# Designing a nanobody against a TorD family chaperone

The target is a TorD family molecular chaperone from Anaerolineae: MEDELTRAEVSEILESRAASYSFLSRAYRQEVSVEFLEGLVEELAKAPEEDAESKGHRLLRDYARRIAQADMAKVETDLSAEYASLFLNASSKTVHPFESVYTSTDRLLMQEARDQVVAEYRQEGLARIGEFKEPEDHIAIELEYMAYLCQKAAEGLAAGDLAAATGYLQKQQAFLEKHLLVWIPTFSQDLAKVATSDFFRGIARLTEEHLAMEKETIAELLEAVKEL

The starting nanobody, numbered sequentially along its chain: QVQLVQSGGGLVQAGGSLRLSCAASVRIFFSSTVGWYRQAPGKQRELVADILSAVFTRYADSGKGRFTISRDNAKNTVYLQMNRLKPEDTAVYYCHAKNNFFGSSEAWGQGTQVTVSS

Predicted complex (target, then binder):
């Protein structure tokens, strides 16, 4: 029988996953700021390279190293222009970060997928903050919901409520299959094709790579919690 | 390490209002989850409201419709507006921040007593 994950190890994995989802969510939510770039440099430019490092992580680390000595105001300006070109402007290069754009066939655009995620957020007592005005099926909101579900599972585990931890892991599994995997892998590939900076290429690759591992990771966490 | 300093509590009559403030001593990370918890005597600390990485707000049922959480990023300050207060709202209120990026960090405010008299 293989070694079982301890409660502390499950908690660390949940926190790491929550951090990954929140990071990606922020990258899609709005233009990066000098504050964001300074944080990126602090965390990634000095980090040691690892043999198993994914392409997305490598792109972001190398980018952080290149901008470490750069004029941060200029980097912010250039990335803000790219953000607008990728996600906001109506152009041939625009990549639309909404589930309904990818999952509807015709007349159901912006309706079924959005209504489904709104209902799920409301069941958890979550409301969209007024400062972020995008539809609720925007990639940033869906990714942040996964971060929330990870945090709730970790809270249940810390309280010794294994039923709650299991329930929130099952919600992660369902949301991953119903609302993330149905479109975000395709979106990520589209983004990688049109992105011009290694920042957005790195974000695209990291998004794809993270989600590719999640189905197996959640299943393993569910089994681990059963044995606690 | 972020330090959180609270103000704005006190004694108020039932039906009244209070605004709690929580100021960070240094910049709160742009993706931090910030919120308010409370603990009544003999009870566990419970969520009142939070702002999840500037995407969602969440309210406990006990304060839904009466309480509003907000933040002023320029001042690194989070607010809890509490209206139509009830004696059941009597508790020590704690501000909380957790960074969801680049490793985990967590901070709690010192606590602020709110007392609602009937």
């Amino acid at each position: 029988m293989e070694d079982e994950l301890t409660r502390a190890e499950v908690s660390e994995i949940l926190e790491s996953r929550a951090a990954s989802y929140s990071f990606l969510s922020r990258a899609y939510r709005q233009e990066v700021s000098v504050e964001f770039l300074e944080g990126l440099v602090e965390e990634l430019a000095k980090a040691p390279e690892e043999d198993a490092e994914s392409k997305g992580h490598r792109l972001l680390r190398d980018y952080a190293r290149r901008i470490a000595q750069a004029d941060m105001a200029k980097v912010e300006t250039d990335l803000s222009a790219e953000y607008a070109s990728l996600f906001l402007n109506a152009s041939s290069k625009t990549v639309h970060p909404f589930e309904s754009v990818y999952t509807s066939t015709d007349r159901l655009l912006m309706q079924e997928a959005r209504d489904q995620v709104v209902a799920e957020y409301r069941q958890e007592g979550l409301a969209r903050i007024g400062e972020f005005k995008e539809p609720e099926d925007h990639i940033a909101i869906e990714l942040e919901y996964m971060a929330y579900l990870c945090q709730k599972a970790a809270e249940g585990l810390a309280a010794g409520d294994l039923a709650a931890a299991t329930g929130y892991l099952q919600k992660q599994q369902a949301f991953l299959e119903k609302h993330l995997l149905v479109w975000i892998p395709t979106f990520s590939q589209d983004l990688a094709k049109v992105a011009t900076s290694d920042f957005f290429r790195g974000i695209a690759r990291l998004t794809e790579e993270h989600l590719a591992m999640e189905k197996e990771t959640i299943a393993e966490l569910l089994e681990a919690v059963k044995e606690l | 390490q972020v330090q959180l300093v609270q103000s704005g509590g006190g004694l108020v009559q039932a039906g009244g209002s209070l605004r709690l403030s929580c100021a960070a001593s240094v910049r709160i990370f742009f993706s931090s989850t910030v919120g308010w918890y409370r603990q009544a005597p003999g009870k566990q600390r419970e969520l009142v409201a939070d702002i999840l990485s500037a995407v969602f707000t969440r309210y406990a049922d006990s304060g839904k419709g009466r309480f509003t959480i907000s933040r002023d990023n320029a001042k690194n300050t989070v607010y809890l507006q509490m209206n139509r207060l009830k004696p059941e709202d009597t508790a020590v209120y704690y501000c909380h921040a957790k960074n969801n990026f680049f490793g985990s960090s967590e901070a709690w405010g010192q606590g602020t007593q709110v007392t609602v008299s009937s």

All structures and effects on binding are computed estimates, untested by experiment.

## Trial 1: leucine 52 to isoleucine, phenylalanine 56 to tyrosine

Under this variant, interaction with the target is predicted to be disfavoured. The mutations move a branch point and add a hydroxyl in the binder's CDR2 loop. Neither the start nor the variant docks convincingly, so contacts offer no explanation.

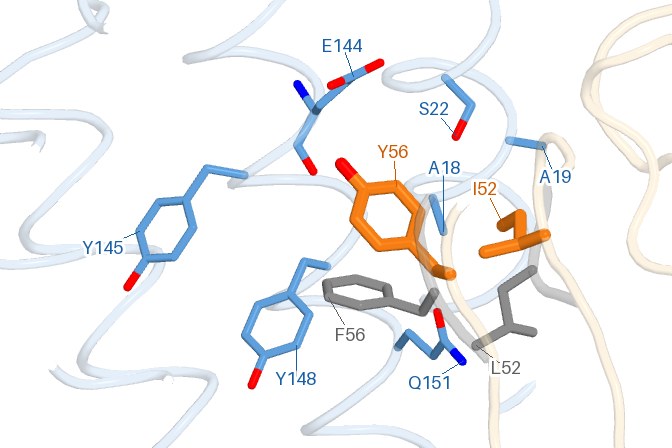
Ile52 and Tyr56 near target Glu144, Tyr145 and Tyr148, with old side chains gray, new ones orange and target residues blue. Throughout, dashed lines are the polar contacts of just the one model drawn; a bond that most other predictions lack is treated as absent in the text.

## Trial 2: phenylalanine 56 to methionine, lysine 98 to proline, phenylalanine 101 to arginine

Engineered into the starting design, these mutations loosen predicted binding. CDR2 and CDR3 each lose an aromatic ring, and proline constrains the CDR3 backbone, but the placement remains too uncertain to interpret.

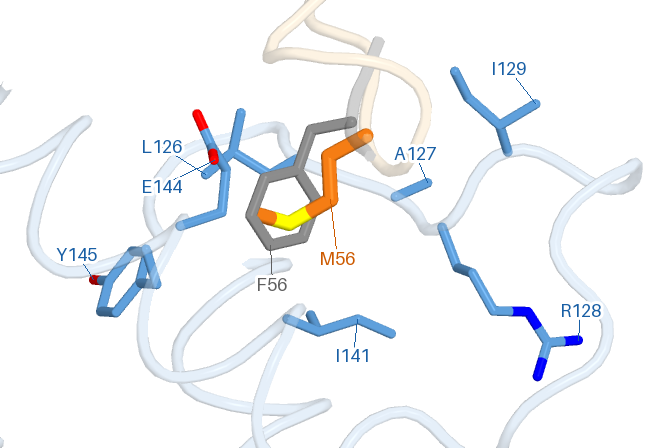
Phenylalanine 56 to methionine, near target Leu126, Ile141 and Tyr145.

## Trial 3: threonine 33 to histidine, phenylalanine 56 to alanine

This variant's predicted affinity is lower than the start's. CDR1 gains a ring and CDR2 loses one, again without a reliable docking arrangement.

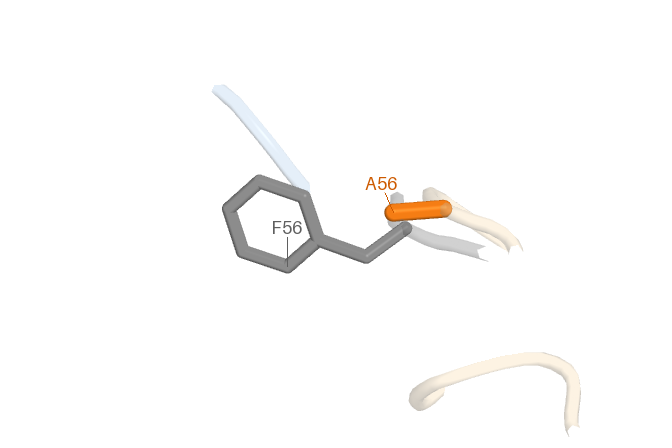
Phenylalanine 56 to alanine, with no target residue close enough to draw.

## Trial 4: alanine 54 to glycine, asparagine 100 to isoleucine

With this pair, interaction is predicted to be favoured, and the variant becomes the best design so far. A credible interface now appears. Ile100 in CDR3 rests on target Ala18 and Ser22, while Gly54 in CDR2 grazes target Arg29 and Ile129. A nonpolar side chain plausibly suits these small helical residues better than an amide, although either mutation could be responsible.

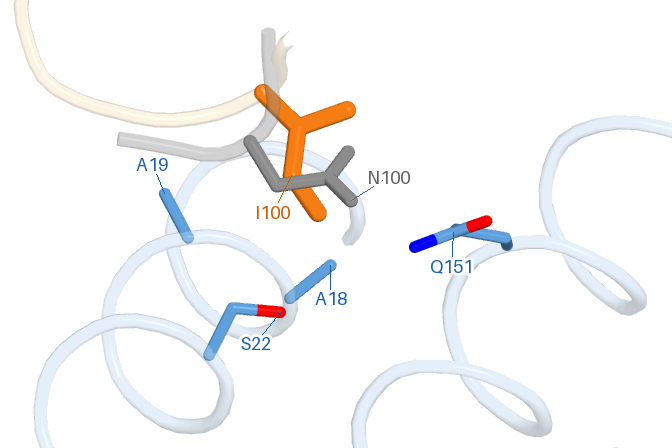
Asparagine 100 to isoleucine, near target Ala18, Ala19 and Ser22.

## Trial 5: serine 53 to glycine, phenylalanine 101 to alanine

Engineered into the best design so far, these mutations greatly tighten predicted binding, and both are kept. Ser53 hydrogen bonds to target Arg29 and Glu144, whereas Gly53 only brushes them. Phe101 lies against target Ala19, Ser22, Phe23 and Arg26, whereas Ala101 retains just Phe23. Lost contacts do not explain a gain, but smaller residues may let the two loops seat more comfortably.

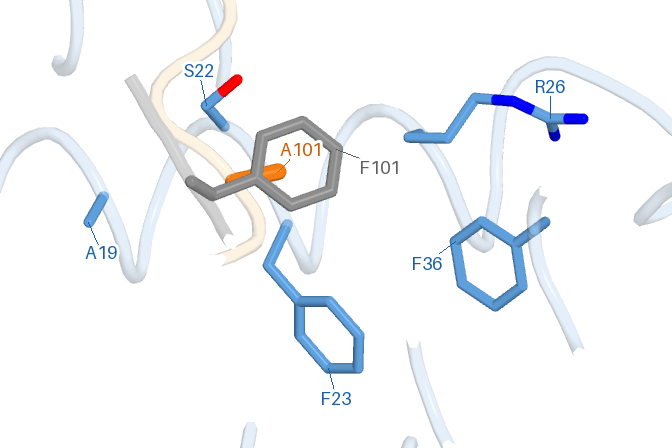
Phenylalanine 101 to alanine, near target Ser22, Phe23 and Arg26.

## Trial 6: valine 55 to phenylalanine, threonine 57 to glutamate, phenylalanine 102 to methionine

Compared with the best design so far, predicted affinity is much lower, and the docking becomes uncertain. Val55 normally nestles against target Arg29, Ile141 and Glu144. The backbones of Val55 and Thr57 hydrogen bond to target loop residues Ile129 and Ala127, respectively. Phe102 covers a largely nonpolar helical patch of target Phe23, Phe36, Gly39, Leu40 and Glu43. A ring at 55 may crowd the backbone pairing, and methionine may fill the patch less well.

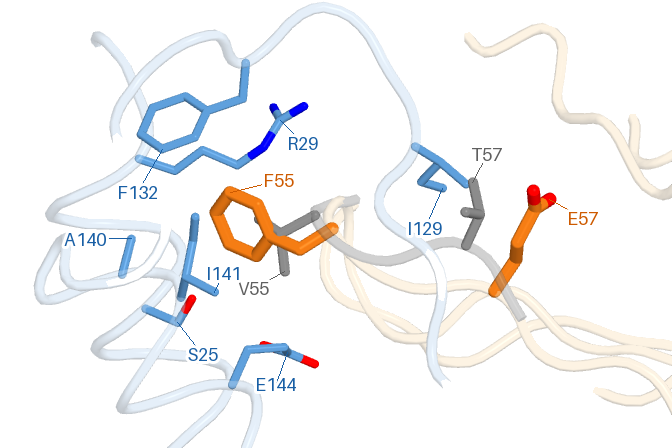
Valine 55 to phenylalanine and threonine 57 to glutamate, near target Arg29, Ile129 and Ile141.

## Trial 7: glycine 54 to aspartate, phenylalanine 102 to lysine

Under this variant, predicted interaction is essentially unaffected, and the mutations are not kept. Asp54 turns a glancing contact with target Arg29 into a salt bridge. Lys102 leaves the nonpolar patch and merely skims target Glu43. The binder also loses Ala101's packing on target Phe23 and Phe30's backbone hydrogen bond to target Arg29. The new charge pair may offset these losses.

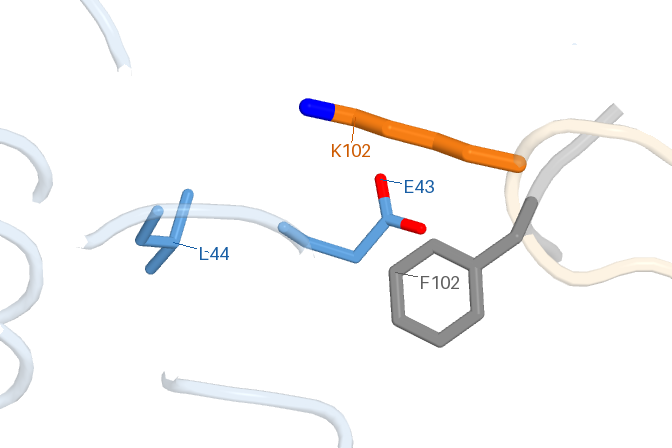
Phenylalanine 102 to lysine, near target Glu43 and Leu44.

## Trial 8: isoleucine 51 to threonine, threonine 57 to arginine, lysine 98 to serine

Added to the best design so far, these mutations greatly loosen predicted binding and leave no dependable placement. Ile51 and Thr57 both lean on target Ile129, while Lys98 hardly reaches target Gln151. Making Ile129's partners more polar could weaken the packing beside the backbone hydrogen bonds.

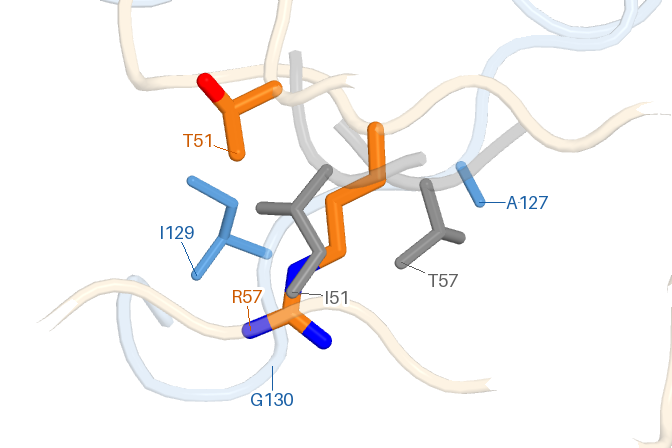
Isoleucine 51 to threonine and threonine 57 to arginine, near target Ala127 and Ile129.

## Trial 9: phenylalanine 30 to serine, serine 32 to aspartate, threonine 57 to glutamate

This variant's predicted affinity is higher, making it the best design so far. In CDR1, Ser30 trades Phe30's backbone hydrogen bond to target Arg29 for light contact with Arg26, Arg29 and Gln30. Position 32 has no persistent partner before or after. Glu57 keeps the backbone bond to target Ala127 and shifts its packing from Ile129 to Ala127.

Added negative charge may suit the target's arginines. Glutamate's tolerance here also suggests that trial 6 suffered from its other mutations.

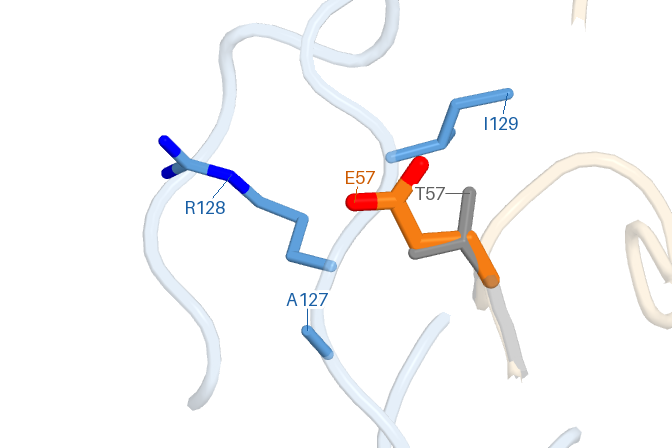
Threonine 57 to glutamate, near target Ala127, Arg128 and Ile129.

## Trial 10: serine 31 to glycine, arginine 58 to glycine

With these glycines, interaction is predicted to be disfavoured. Ser31's packing against target Arg26 fades to a light touch. Removing Arg58 relieves a like-charge approach to target Lys152 but sacrifices packing on Leu126. The lost packing, or added flexibility, may outweigh that relief.

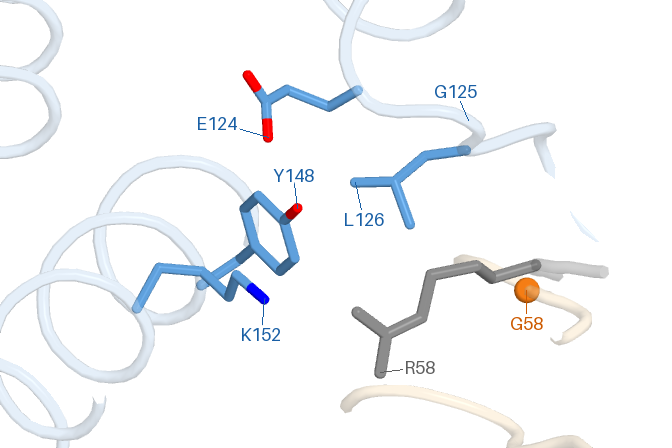
Arginine 58 to glycine, near target Gly125, Leu126 and Lys152.

## Trial 11: glycine 53 to arginine, phenylalanine 56 to methionine, glutamate 57 to tyrosine

Engineered into the best design so far, these mutations sharply loosen predicted binding, and no convincing complex remains. Phe56 normally occupies a largely hydrophobic pocket of target Tyr121, Leu126, Ile141, Glu144 and Tyr145, which methionine may fill poorly. Arginine at 53 would bring bulk and like charge toward target Arg29, and Tyr57 alters a residue paired with target Ala127.

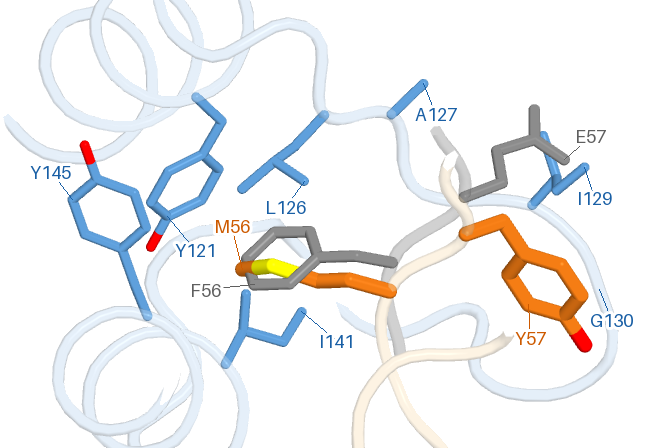
Phenylalanine 56 to methionine and glutamate 57 to tyrosine, near target Tyr121, Ala127 and Tyr145.

## Trial 12: serine 31 to leucine, glycine 53 to serine, glycine 54 to serine

Predicted affinity is lower than for the best design so far. Leu31 gives up the contact with target Arg26, and Ser54 makes the same faint contacts as glycine. Ser53 restores hydrogen bonds to target Arg29 and Glu144, and framework Arg71 gains a salt bridge with target Glu131. As in trial 5, extra hydrogen bonds do not track the outcome, so this turn may simply favour glycine.

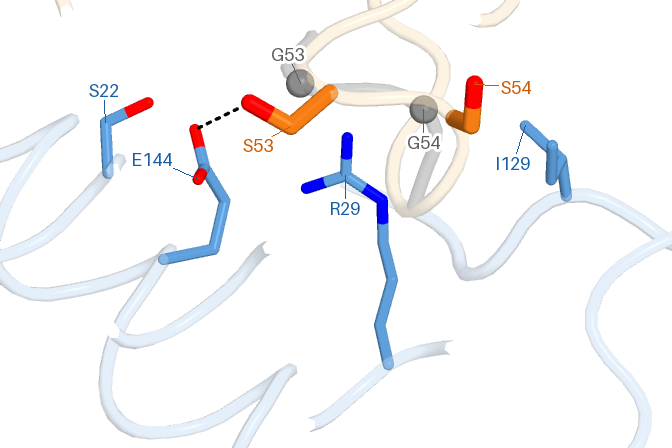
Glycines 53 and 54 to serine, near target Arg29, Ile129 and Glu144.

## Trial 13: phenylalanine 29 to valine, glycine 103 to lysine

Under this variant, predicted interaction is about unchanged, and neither mutation is carried forward. Val29 rests on target Glu35 as Phe29 does. Lys103, like glycine, only grazes target Glu43, forming no salt bridge despite their opposite charges.

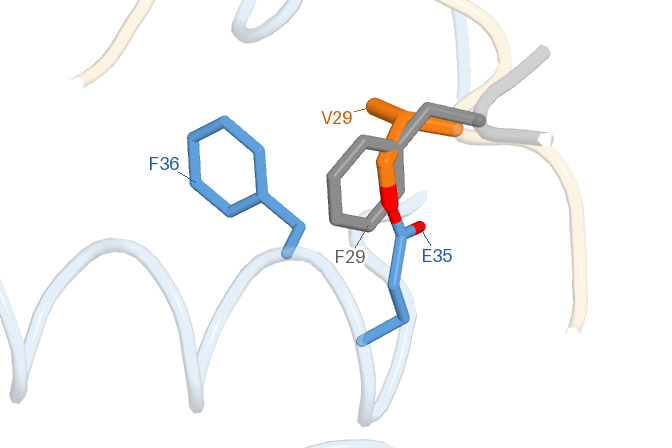
Phenylalanine 29 to valine, near target Glu35 and Phe36.

## Trial 14: phenylalanine 29 to alanine, phenylalanine 56 to tyrosine, phenylalanine 102 to methionine

Built into the best design so far, these mutations greatly loosen predicted binding and make the placement unreliable. They disturb the contact with target Glu35, the Tyr121 pocket and the Phe36 patch together. Burying a hydroxyl in the pocket could be costly, but Tyr56 is not tested alone.

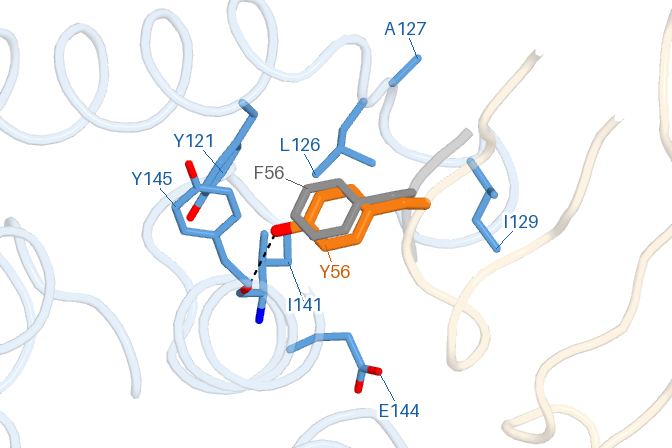
Phenylalanine 56 to tyrosine, near target Tyr121, Ile141 and Tyr145.

## Trial 15: phenylalanine 29 to valine, serine 31 to leucine, threonine 33 to alanine

This variant's predicted affinity is higher, and it becomes the best design so far. Position 29 moves from target Glu35 to light contact with Arg29 and Gln30. Leu31 loses target Arg26, and position 33 stays without a steady partner.

The gains lie elsewhere. Gly53's backbone hydrogen bonds to target Glu144, Arg71 pairs with target Glu131, and Lys98 hydrogen bonds to target Gln151. Reshaping CDR1 may therefore help indirectly, by reseating the binder.

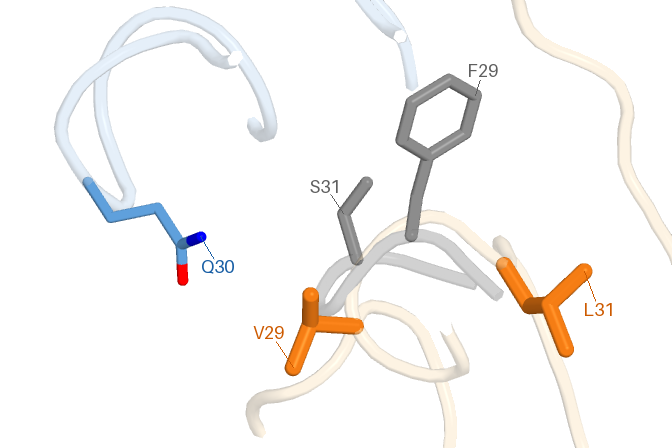
Phenylalanine 29 to valine and serine 31 to leucine, near target Gln30.

## Trial 16: leucine 52 to serine, glycine 54 to asparagine, glutamate 57 to glycine

With these mutations, interaction is predicted to be strongly disfavoured. Ser52 exchanges leucine's packing on target Tyr148 for a hydrogen bond to Glu144, and Asn54 adds only glancing contacts. Gly57 keeps its backbone bond but loses packing on target Ala127 and Ile129. Val55 also slips off target Arg29 and Phe132, and Lys98 loses its bond to target Gln151. One new polar contact apparently cannot replace so much packing.

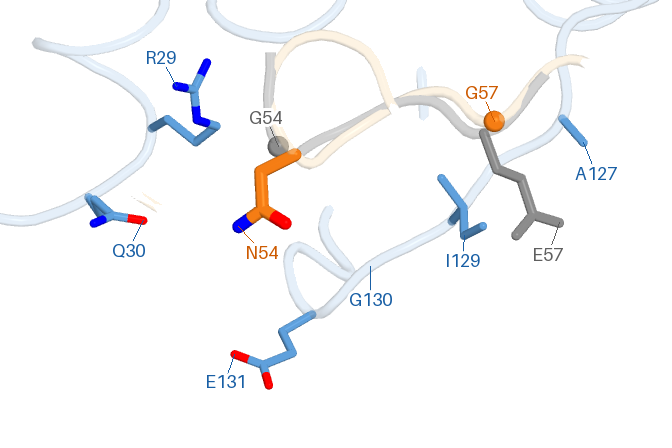
Glycine 54 to asparagine and glutamate 57 to glycine, near target Arg29, Ala127 and Ile129.

## Trial 17: glycine 53 to serine, valine 55 to glycine, alanine 101 to leucine

Engineered into the best design so far, these mutations greatly loosen predicted binding, leaving no credible docking. Gly55 removes the side chain lodged among target Arg29, Phe132, Ile141 and Glu144. Ser53 may crowd a turn whose backbone already bonds to target Arg29 and Glu144, and Leu101 may be too large against target Ser22 and Phe23.

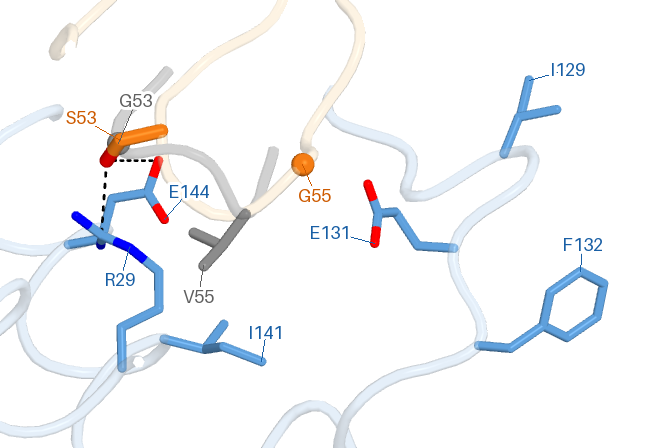
Glycine 53 to serine and valine 55 to glycine, near target Arg29, Ile141 and Glu144.

## What the target wants from a binder

The overall best design comes from trial 15, with a confidently modelled interface and far stronger predicted binding than the start: QVQLVQSGGGLVQAGGSLRLSCAASVRIVSLDAVGWYRQAPGKQRELVADILGGVFERYADSGKGRFTISRDNAKNTVYLQMNRLKPEDTAVYYCHAKNIAFGSSEAWGQGTQVTVSS

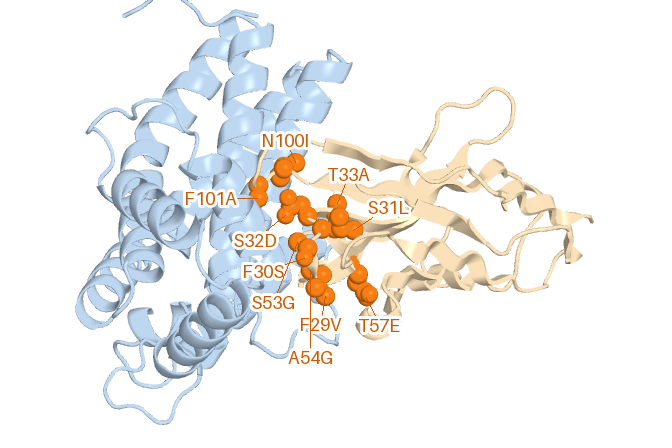
The final complex, with the target pale blue, the binder pale orange and side chains that differ from the start as orange spheres.

Because mutations always arrive in groups, individual preferences are inferences. The predictions favour an interface centred on CDR2, with the backbones of 55 and 57 bonded to target Ile129 and Ala127. Around that pairing, they favour compact Val55, aromatic Phe56 in the Tyr121 pocket, and aliphatic Ile51 and Leu52 against target Ile129 and Tyr148. Glycines suit 53 and 54, while Glu57 and Arg58 supply further packing.

In CDR3, they favour nonpolar Ile100, small Ala101 and aromatic Phe102 against the target's helices, although losing Phe102 is tolerated alongside Asp54. Polar contacts complete the interface. In the final model, Ser30's backbone and Asp32's carboxylate engage target Arg26, Arg71 pairs with target Glu131, and Lys98 bonds to target Gln151.

The predictions argue against replacing Val55 or Phe56, enlarging 53 or 101, and giving up CDR2 packing to gain a hydrogen bond or relieve a like charge.